The target is peptidyl-tRNA hydrolase from Bacteroidota, an enzyme that frees tRNA from unfinished peptides. The site is a largely helical surface, together with an adjoining loop and part of a nearby strand.

The target sequence, which may be one domain of the protein, is: MANNEPKQVLVWRADLRNSNGQKVRTGKIAAQLAHASLGAILNYNLCDYTKLPTPVRQWLEGRFTKICVSVDSEHELLEIYNKAIQTGINVKLIKDAGLTEFNGVPTLTCLCLGPDYPSVIDPITSHLRLL

The binder is an antibody Fv, with VH and VL each numbered sequentially, and it starts as: VH: EVQLQESGPSLVKPSQTLSLTCSVTGDSIALTGRSWIRKFPGNKLEYMGYINYSGQTYYHPSLKSRISITRDTSKNQYYLQLNSVTTEDTATYYCASGPPDVWGAGTTVTVSS VL: DIVLTQSPATLSVTPGDSVSLSCRASQSLEQPPHWYQQKSHESPRLLIKYAKYLESGIPSRFSGSGSGTDFTLSINSVETEDFGMYFCQQGDSWILTFGGGTKLEIK

This is the structural model for those sequences.
């Protein structure tokens, strides 16, 4: 029996490298994903709680379940974003200013989908590998 | 293959309500947002609004007092209602899926006495 | 409200010419814009997503570039089938907007 609990799915660009050619530091990854998760919720008017979509309200009242997955390019990230928009799923795309890790170049780093039911999100993300 | 087809009147009188239907074939529409877009005689495109998978609607600010987008998922149909039309509403009306990569054939509506 | 300004409004060329069409946004775009072609008596067709990613089945003579507020559609060696209207479109807000269009016509 599949879990019907609403979730956020966070998508990280695993291809990203800092200015030294190294993987992005774990703390930066964590901060970027936290930004995406918060930004996705802030798309809603939280002051009118009774008008939130049911899965969003259930998520806020629950465990804040999150699944982190990855893609290997900007293009793949944007395809996930576009599919969410095409479906009408809440999504937040993050562009980092690039000041600390990316040599001052604004960089698309991650996104967050939902919160929503697995039946709505999984068609978009279930093929992606866990982070 | 997803196909969209607009239907409705080709002539509407000023002050009346324009009602159009978009019929979708080749896909179940339960998880897909739908939009209405129109092209004016001068080749200008206007995004009118859309309805997402959960039934929330978003309208162009210039139209929000006159427009209604609804759907019937059991019929795979979306609807446009535009109230109090004027001759400036004469256009070709398209339904489209998502950020629009699939468009209907379009239907031309003339608003005239 | 994001405004997309396309220039020129009309571009008259001979087949074989190479051309560039401009789309300028009133503010920096988070999602890069898409490009559409509309030929006479047809529905719009998506050419390029996210400023630079060519859609499947679109000839390689089409390309896109740009970032921030300035975006360009380029056609290398225009063919007779390329004449028609070209629109850019942004999706940063929930209300999508189109540019005013560029008409590509035979000289």
């Amino acid at each position: 029996m599949a879990n019907n609990e609403p979730k956020q799915v966070l998508v990280w660009r695993a291809d990203l490298r800092n200015s030294n050619g190294q993987k992005v530091r774990t703390g930066k990854i964590a901060a970027q994903l936290a930004h995406a998760s918060l930004g996705a919720i802030l798309n809603y008017n939280l002051c009118d709680y009774t008008k939130l979509p049911t899965p969003v309200r259930q998520w806020l009242e629950g465990r804040f379940t999150k699944i982190c997955v990855s893609v290997d390019s900007e293009h793949e990230l944007l395809e996930i974003y576009n599919k969410a928009i095409q479906t009408g799923i809440n999504v937040k795309l993050i562009k980092d200013a690039g000041l600390t890790e990316f040599n001052g170049v604004p960089t698309l780093t991650c996104l967050c989908l939902g919160p929503d039911y697995p039946s709505v999100i999984d068609p978009i993300t279930s093929h992606l590998r866990l982070l | 293959e997803v196909q969209l087809q607009e239907s409705g009147p080709s002539l509407v009188k000023p002050s009346q309500t324009l009602s159009l239907t978009c019929s979708v074939t080749g896909d179940s529409i339960a998880l897909t947002g739908r939009s209405w877009i129109r092209k004016f005689p001068g080749n200008k495109l206007e995004y009118m609004g859309y309805i997402n998978y959960s039934g929330q609607t978003y309208y162009h600010p210039s139209l929000k007092s006159r427009i209604s987008i609804t759907r019937d998922t059991s019929k795979n149909q979306y609807y446009l209602q535009l109230n109090s039309v004027t001759t400036e509403d004469t256009a070709t009306y398209y339904c489209a899926s998502g950020p629009p990569d699939v468009w209907g054939a379009g239907t031309t509506v003339t608003v005239s006495s | 409200d994001i405004v997309l300004t396309q220039s020129p409004a009309t571009l008259s060329v001979t087949p074989g010419d190479s051309v560039s069409l401009s789309c300028r946004a009133s503010q920096s775009l988070e999602q890069p814009p898409h490009w559409y072609q509309q030929k006479s008596h047809e529905s719009p067709r998506l050419l390029i997503k996210y400023a630079k990613y060519l859609e499947s089945g679109i000839p390689s003579r089409f390309s896109g570039s740009g970032s921030g507020t300035d975006f360009t559609l380029s056609i290398n060696s225009v063919e007779t089938e390329d004449f028609g209207m070209y629109f850019c479109q942004q999706g940063d807000s929930w209300i999508l907007t189109f540019g005013g269009g560029t008409k590509l016509e035979i000289k």

All structures and outcomes here are computed with a structural model, so they are plausible predictions that no measurement has verified.

At the start, VL lies along the target helix from E74 to N82 and reaches strand residue K95. VH covers target I85 through I89, where the helix gives way to the loop, and extends to D116 and V120.

The first candidate changes P to Y at position 99 of VH and K to R at position 52 of VL. The proline rests against target I85 and Q86, and the lysine forms a salt bridge with target E74. Is this variant expected to keep, gain or lose binding?

It is likely to lose binding. No reliable pose emerges, and neither edit can be blamed alone. Arginine preserves the positive charge, so crowding by the tyrosine ring is one reasonable guess.

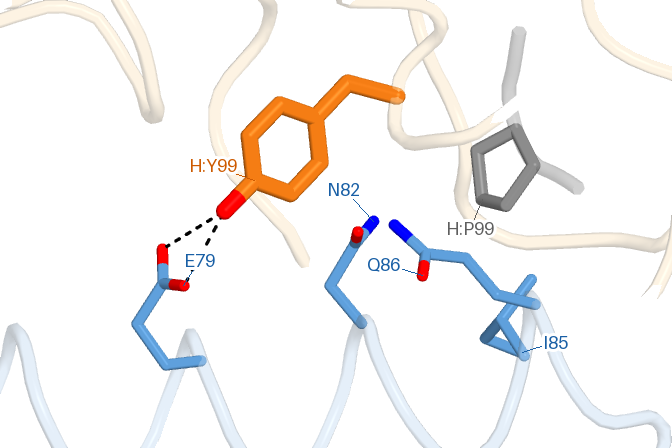
P to Y at VH position 99 is shown near target E79, N82, I85 and Q86, with the old side chain gray, the new one orange and target residues blue. Dashes in these pictures mark polar contacts in a single prediction; some don't hold up in repeat predictions, and the text doesn't count them.

VL Y53, in CDR-L2, hydrogen bonds to target E74 and lies against H75. Does Y to M at position 53 help or hurt?

It hurts predicted binding badly, and the variant cannot be placed with confidence. Methionine has neither a hydroxyl to offer the glutamate nor a flat ring to set against the histidine, which probably explains the loss.

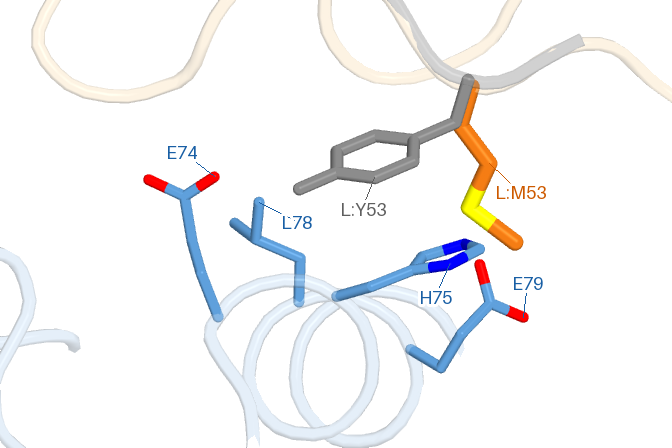
Y to M at VL position 53 is shown with target E74, H75, L78 and E79.

Consider L to Y at position 31 of VH, where leucine only grazes target T87, with Y to G at position 53 of VL, the partner of target E74 and H75. True or false: compared with the working design, this pair changes binding very little?

False; modelled binding deteriorates sharply, leaving no dependable picture of the contacts. Glycine removes the VL side chain altogether and is the likelier cause, given the methionine result, although the VH edit may contribute.

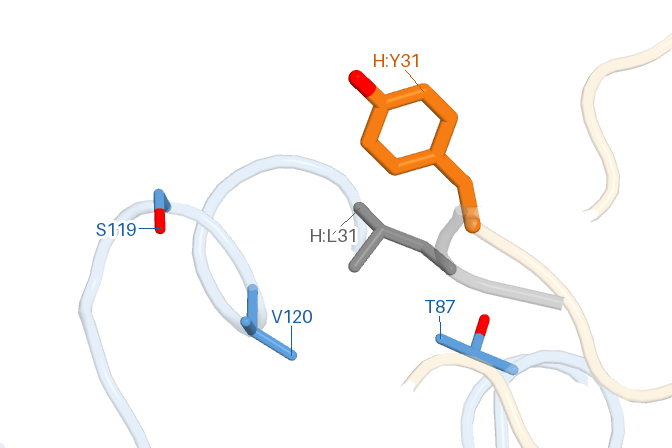
L to Y at VH position 31 is shown with target T87, S119 and V120.

VH G33, in CDR-H1, makes a backbone-to-backbone hydrogen bond with target Q86. With G to W at position 33, does the variant bind more tightly than the working design?

No, it is predicted to bind less tightly, and its pose is uncertain. Where two backbones approach this closely, there is probably too little room for an indole ring.

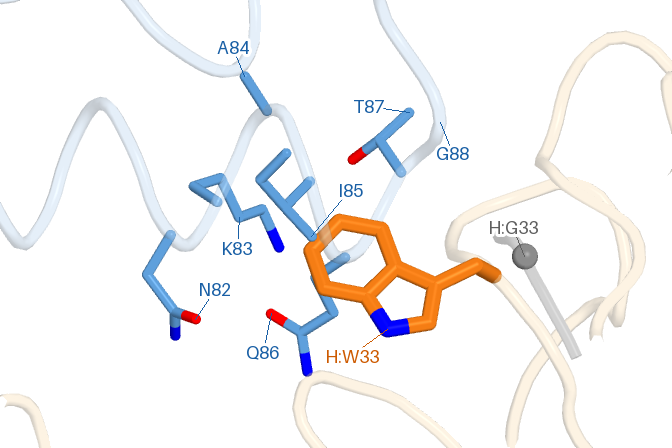
G to W at VH position 33 is shown with the target stretch from N82 to G88.

In CDR-H3, VH G98 brushes target Q86 and VH D101 hydrogen bonds to it. Suppose the budget covers only variants that improve binding. Does G to L at position 98, with D to N at position 101, qualify?

It doesn't; computed binding drops steeply, with no trustworthy pose. Leucine may crowd or reshape the loop, and neutral asparagine may accept a weaker hydrogen bond than aspartate. The two effects cannot be separated.

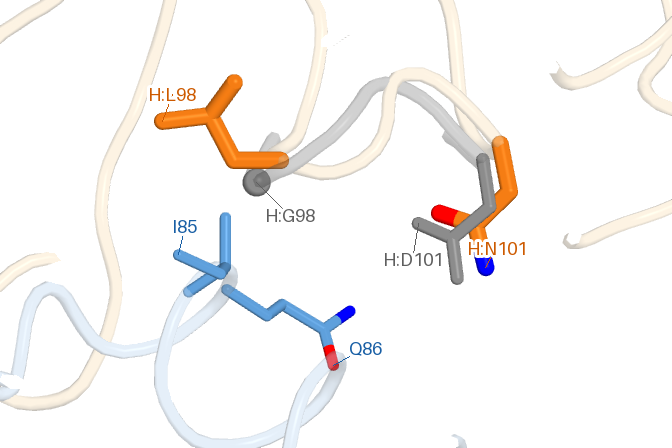
G to L at VH position 98 and D to N at VH position 101 are shown with target I85 and Q86.

The next candidate changes Y to W at position 53 of VH and Y to I at position 53 of VL. The VH tyrosine covers target T87, G88, I89 and V120 and hydrogen bonds to D116, while the VL tyrosine meets target E74 and H75. Should we expect it to keep, gain or lose binding?

It is likely to lose a great deal, and its contacts are unresolved. Losing the VL tyrosine could be enough, so this says little about tryptophan in VH.

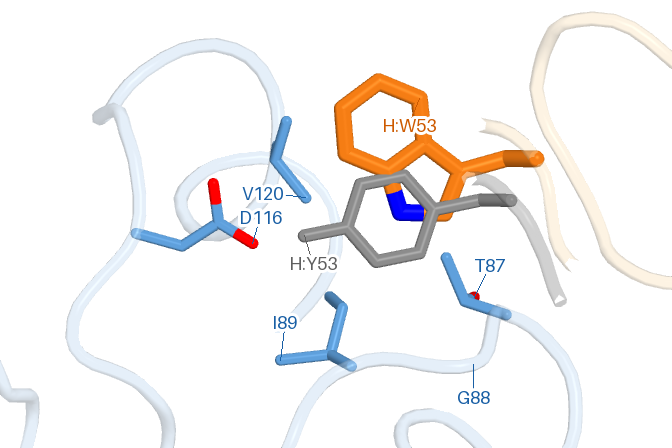
Y to W at VH position 53 is shown with target T87, G88, I89, D116 and V120.

VH N52 sits against target G88, and VL K52 pairs with target E74. Does N to Q at position 52 of VH, with K to F at position 52 of VL, help or hurt?

It hurts greatly in the prediction, which settles on no clear pose. Phenylalanine cannot form the salt bridge, and the longer glutamine may fit poorly against the target loop. Either could be responsible.

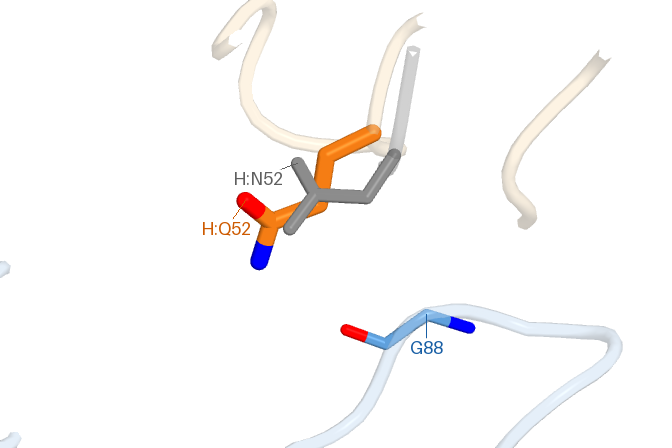
N to Q at VH position 52 is shown with target G88.

The working design is still the starting one, with VH P99 against target I85 and Q86. True or false: P to S at position 99 changes binding very little?

False; predicted binding improves, and the edit is carried forward. Serine hydrogen bonds to target N82. Target Q86 gains contact with VH Y50 and a hydrogen bond with the VH G98 backbone, while VL Q31 settles against target N82. In exchange, VH G33 loses its bond to target Q86, and VH Y53 lets go of target G88 and D116. A small polar residue seems to suit this amide-rich patch, and removing proline may also let the loop adjust.

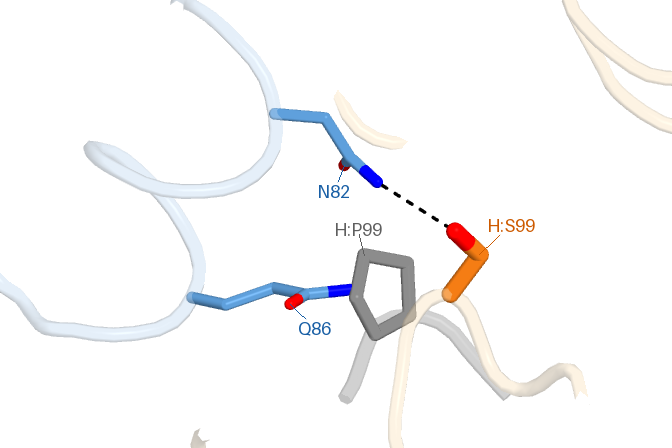
P to S at VH position 99 is shown with target N82 and Q86.

VL Q31, in CDR-L1, now touches target Y81 and N82 and hydrogen bonds to the latter. Does Q to K at position 31 give tighter binding than the working design has?

No, binding is expected to be far weaker. Without a credible pose the reason is tentative, but a long, charged side chain may be hard to accommodate against these neutral residues.

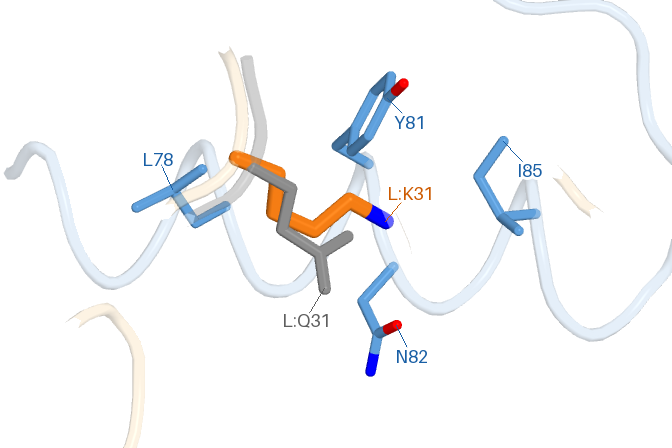
Q to K at VL position 31 is shown with target L78, Y81, N82 and I85.

In VL, Y53 engages target E74 and H75, while G91 in CDR-L3 scarcely reaches target I85. If only improvements are worth paying for, does Y to T at position 53, with G to M at position 91, qualify?

It doesn't; predicted binding falls a long way, and the placement is unreliable. Threonine has a hydroxyl but presumably lacks the reach and ring surface of tyrosine. Methionine may add crowding of its own.

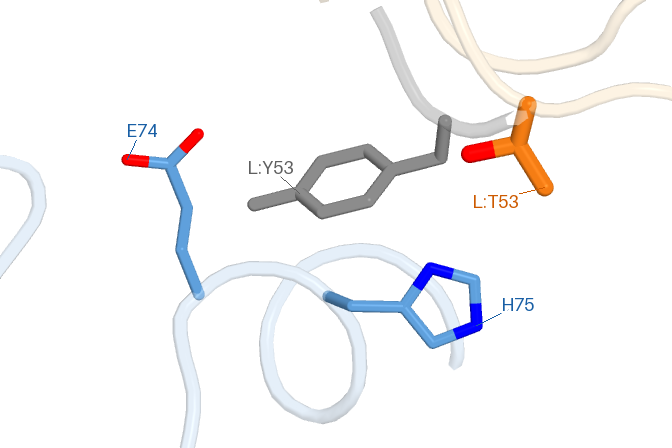
Y to T at VL position 53 is shown with target E74 and H75.

Take R to W at position 34 of VH, where arginine has no lasting target contact, and E to V at position 30 of VL, where glutamate skims target L93 and K95. Would this candidate be expected to keep, gain or lose binding?

It is likely to gain binding, and both edits join the working design. Valine nestles against target L93, a plausible hydrophobic gain, while tryptophan makes no steady contact. VH G33 recovers its backbone bond to target Q86, and VH Y53 gains one to target T87 and touches G88 again. VH G98 loses its bond to target Q86, and VL Q31 leaves target N82. Tryptophan could be acting indirectly, so valine cannot take sole credit.

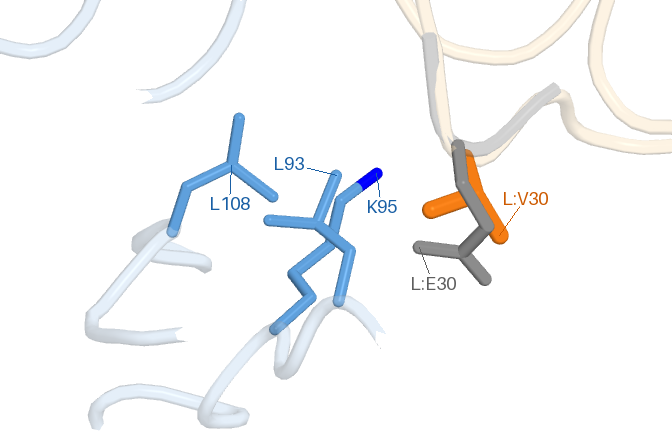
E to V at VL position 30 is shown with target L93, K95 and L108.

VH Y53 now spans target T87, G88, I89 and V120, with hydrogen bonds to D116 and the T87 backbone. VL Q31 leans on target Y81. Does Y to L at position 53 of VH, with Q to V at position 31 of VL, help or hurt?

Neither; computed binding is about the same, and the working design stays. Leucine retains only packing against target T87, and valine still meets target Y81. VH S99 loses a hydrogen bond to target Q86, and VL Y50 loses packing against target E79 and N82. The contacts do not explain why these losses cost so little.

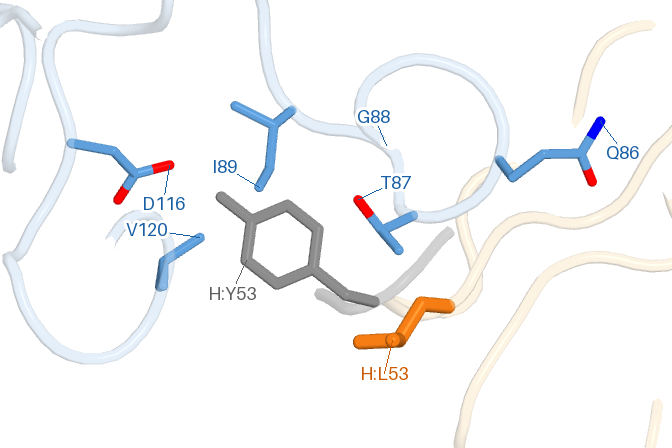
Y to L at VH position 53 is shown with target Q86 through I89, D116 and V120.

VL V30 rests on target L93, and VL D92 lightly touches target Y81. True or false: V to Q at position 30, with D to E at position 92, leaves binding nearly unchanged?

False; binding is predicted to deteriorate severely, with no convincing pose. Polar glutamine probably makes a poorer partner for the target leucine, though the longer acid at VL position 92 may also interfere.

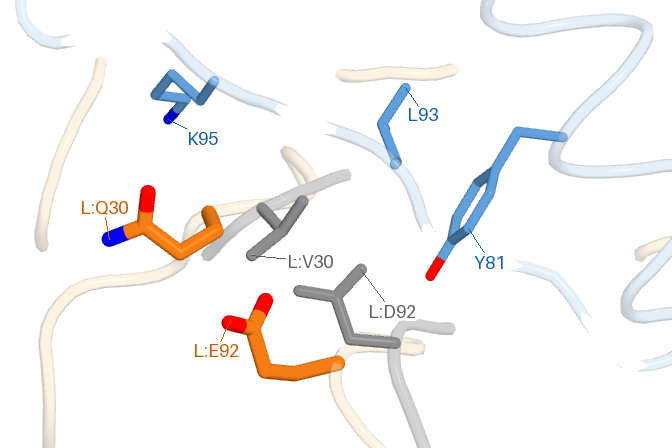
V to Q at VL position 30 and D to E at VL position 92 are shown with target Y81, L93 and K95.

VH L31 just reaches target T87, and VH G33 shares a backbone hydrogen bond with target Q86. With L to K at position 31 and G to A at position 33, does the candidate bind more tightly than the working design?

Yes, it is predicted to bind more tightly, and both edits are kept. Lysine likewise only grazes target T87, and alanine preserves the backbone bond. Between them, VH T32 now presses on target Q86 and T87, and VH N52 gains a hydrogen bond to the target G88 backbone. VH S99 loses its bond to target N82, while VL P32 and Y50 lose packing against target L78 and H75, respectively. A methyl group may steady the loop where tryptophan seems too large, but neither edit is tested alone.

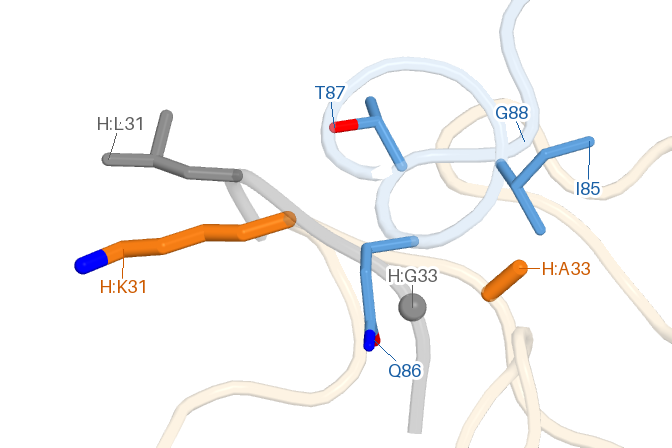
G to A at VH position 33 and L to K at VH position 31 are shown with target I85, Q86, T87 and G88.

This last candidate is the best overall, with a confidently modelled interface and far better predicted binding than the start. It carries VH K31, A33, W34 and S99, together with VL V30.

Its sequence is: VH: EVQLQESGPSLVKPSQTLSLTCSVTGDSIAKTAWSWIRKFPGNKLEYMGYINYSGQTYYHPSLKSRISITRDTSKNQYYLQLNSVTTEDTATYYCASGSPDVWGAGTTVTVSS VL: DIVLTQSPATLSVTPGDSVSLSCRASQSLVQPPHWYQQKSHESPRLLIKYAKYLESGIPSRFSGSGSGTDFTLSINSVETEDFGMYFCQQGDSWILTFGGGTKLEIK

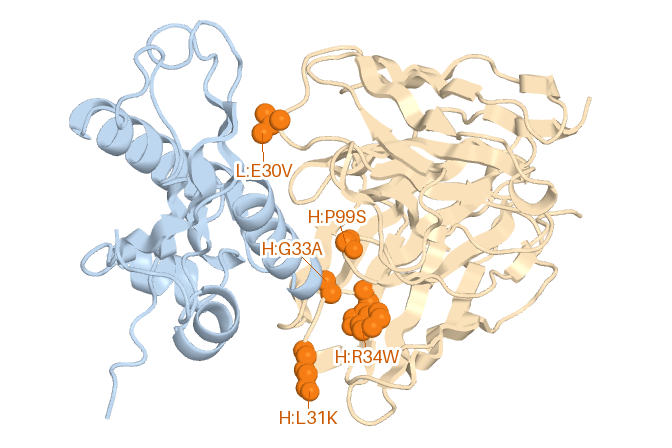
The whole final complex is shown with the target pale blue, the binder pale orange and side chains that differ from the start as orange spheres.

Against this target, the predictions favor surrounding Q86 with compact hydrogen-bonding partners: the backbone of VH A33, a small polar VH S99 and an acidic VH D101. At target E74 and H75 they favor tyrosine at VL position 53, beside a positive charge at VL position 52. VL K49 pairs with target E79, and VL Y50 covers target L78, Y81 and N82. Target L93 appears to prefer a small hydrophobic residue at VL position 30, though that evidence comes from paired edits. VH Y53 covers the target loop, yet leucine there is tolerated alongside valine at VL position 31.

The predictions argue most directly against replacing VL Y53, putting tryptophan at VH position 33 or putting lysine at VL position 31. Less certainly, they discourage bulk at VH positions 98 and 99 or VL position 91, a polar residue at VL position 30, and removing the charge from VL K52 or VH D101.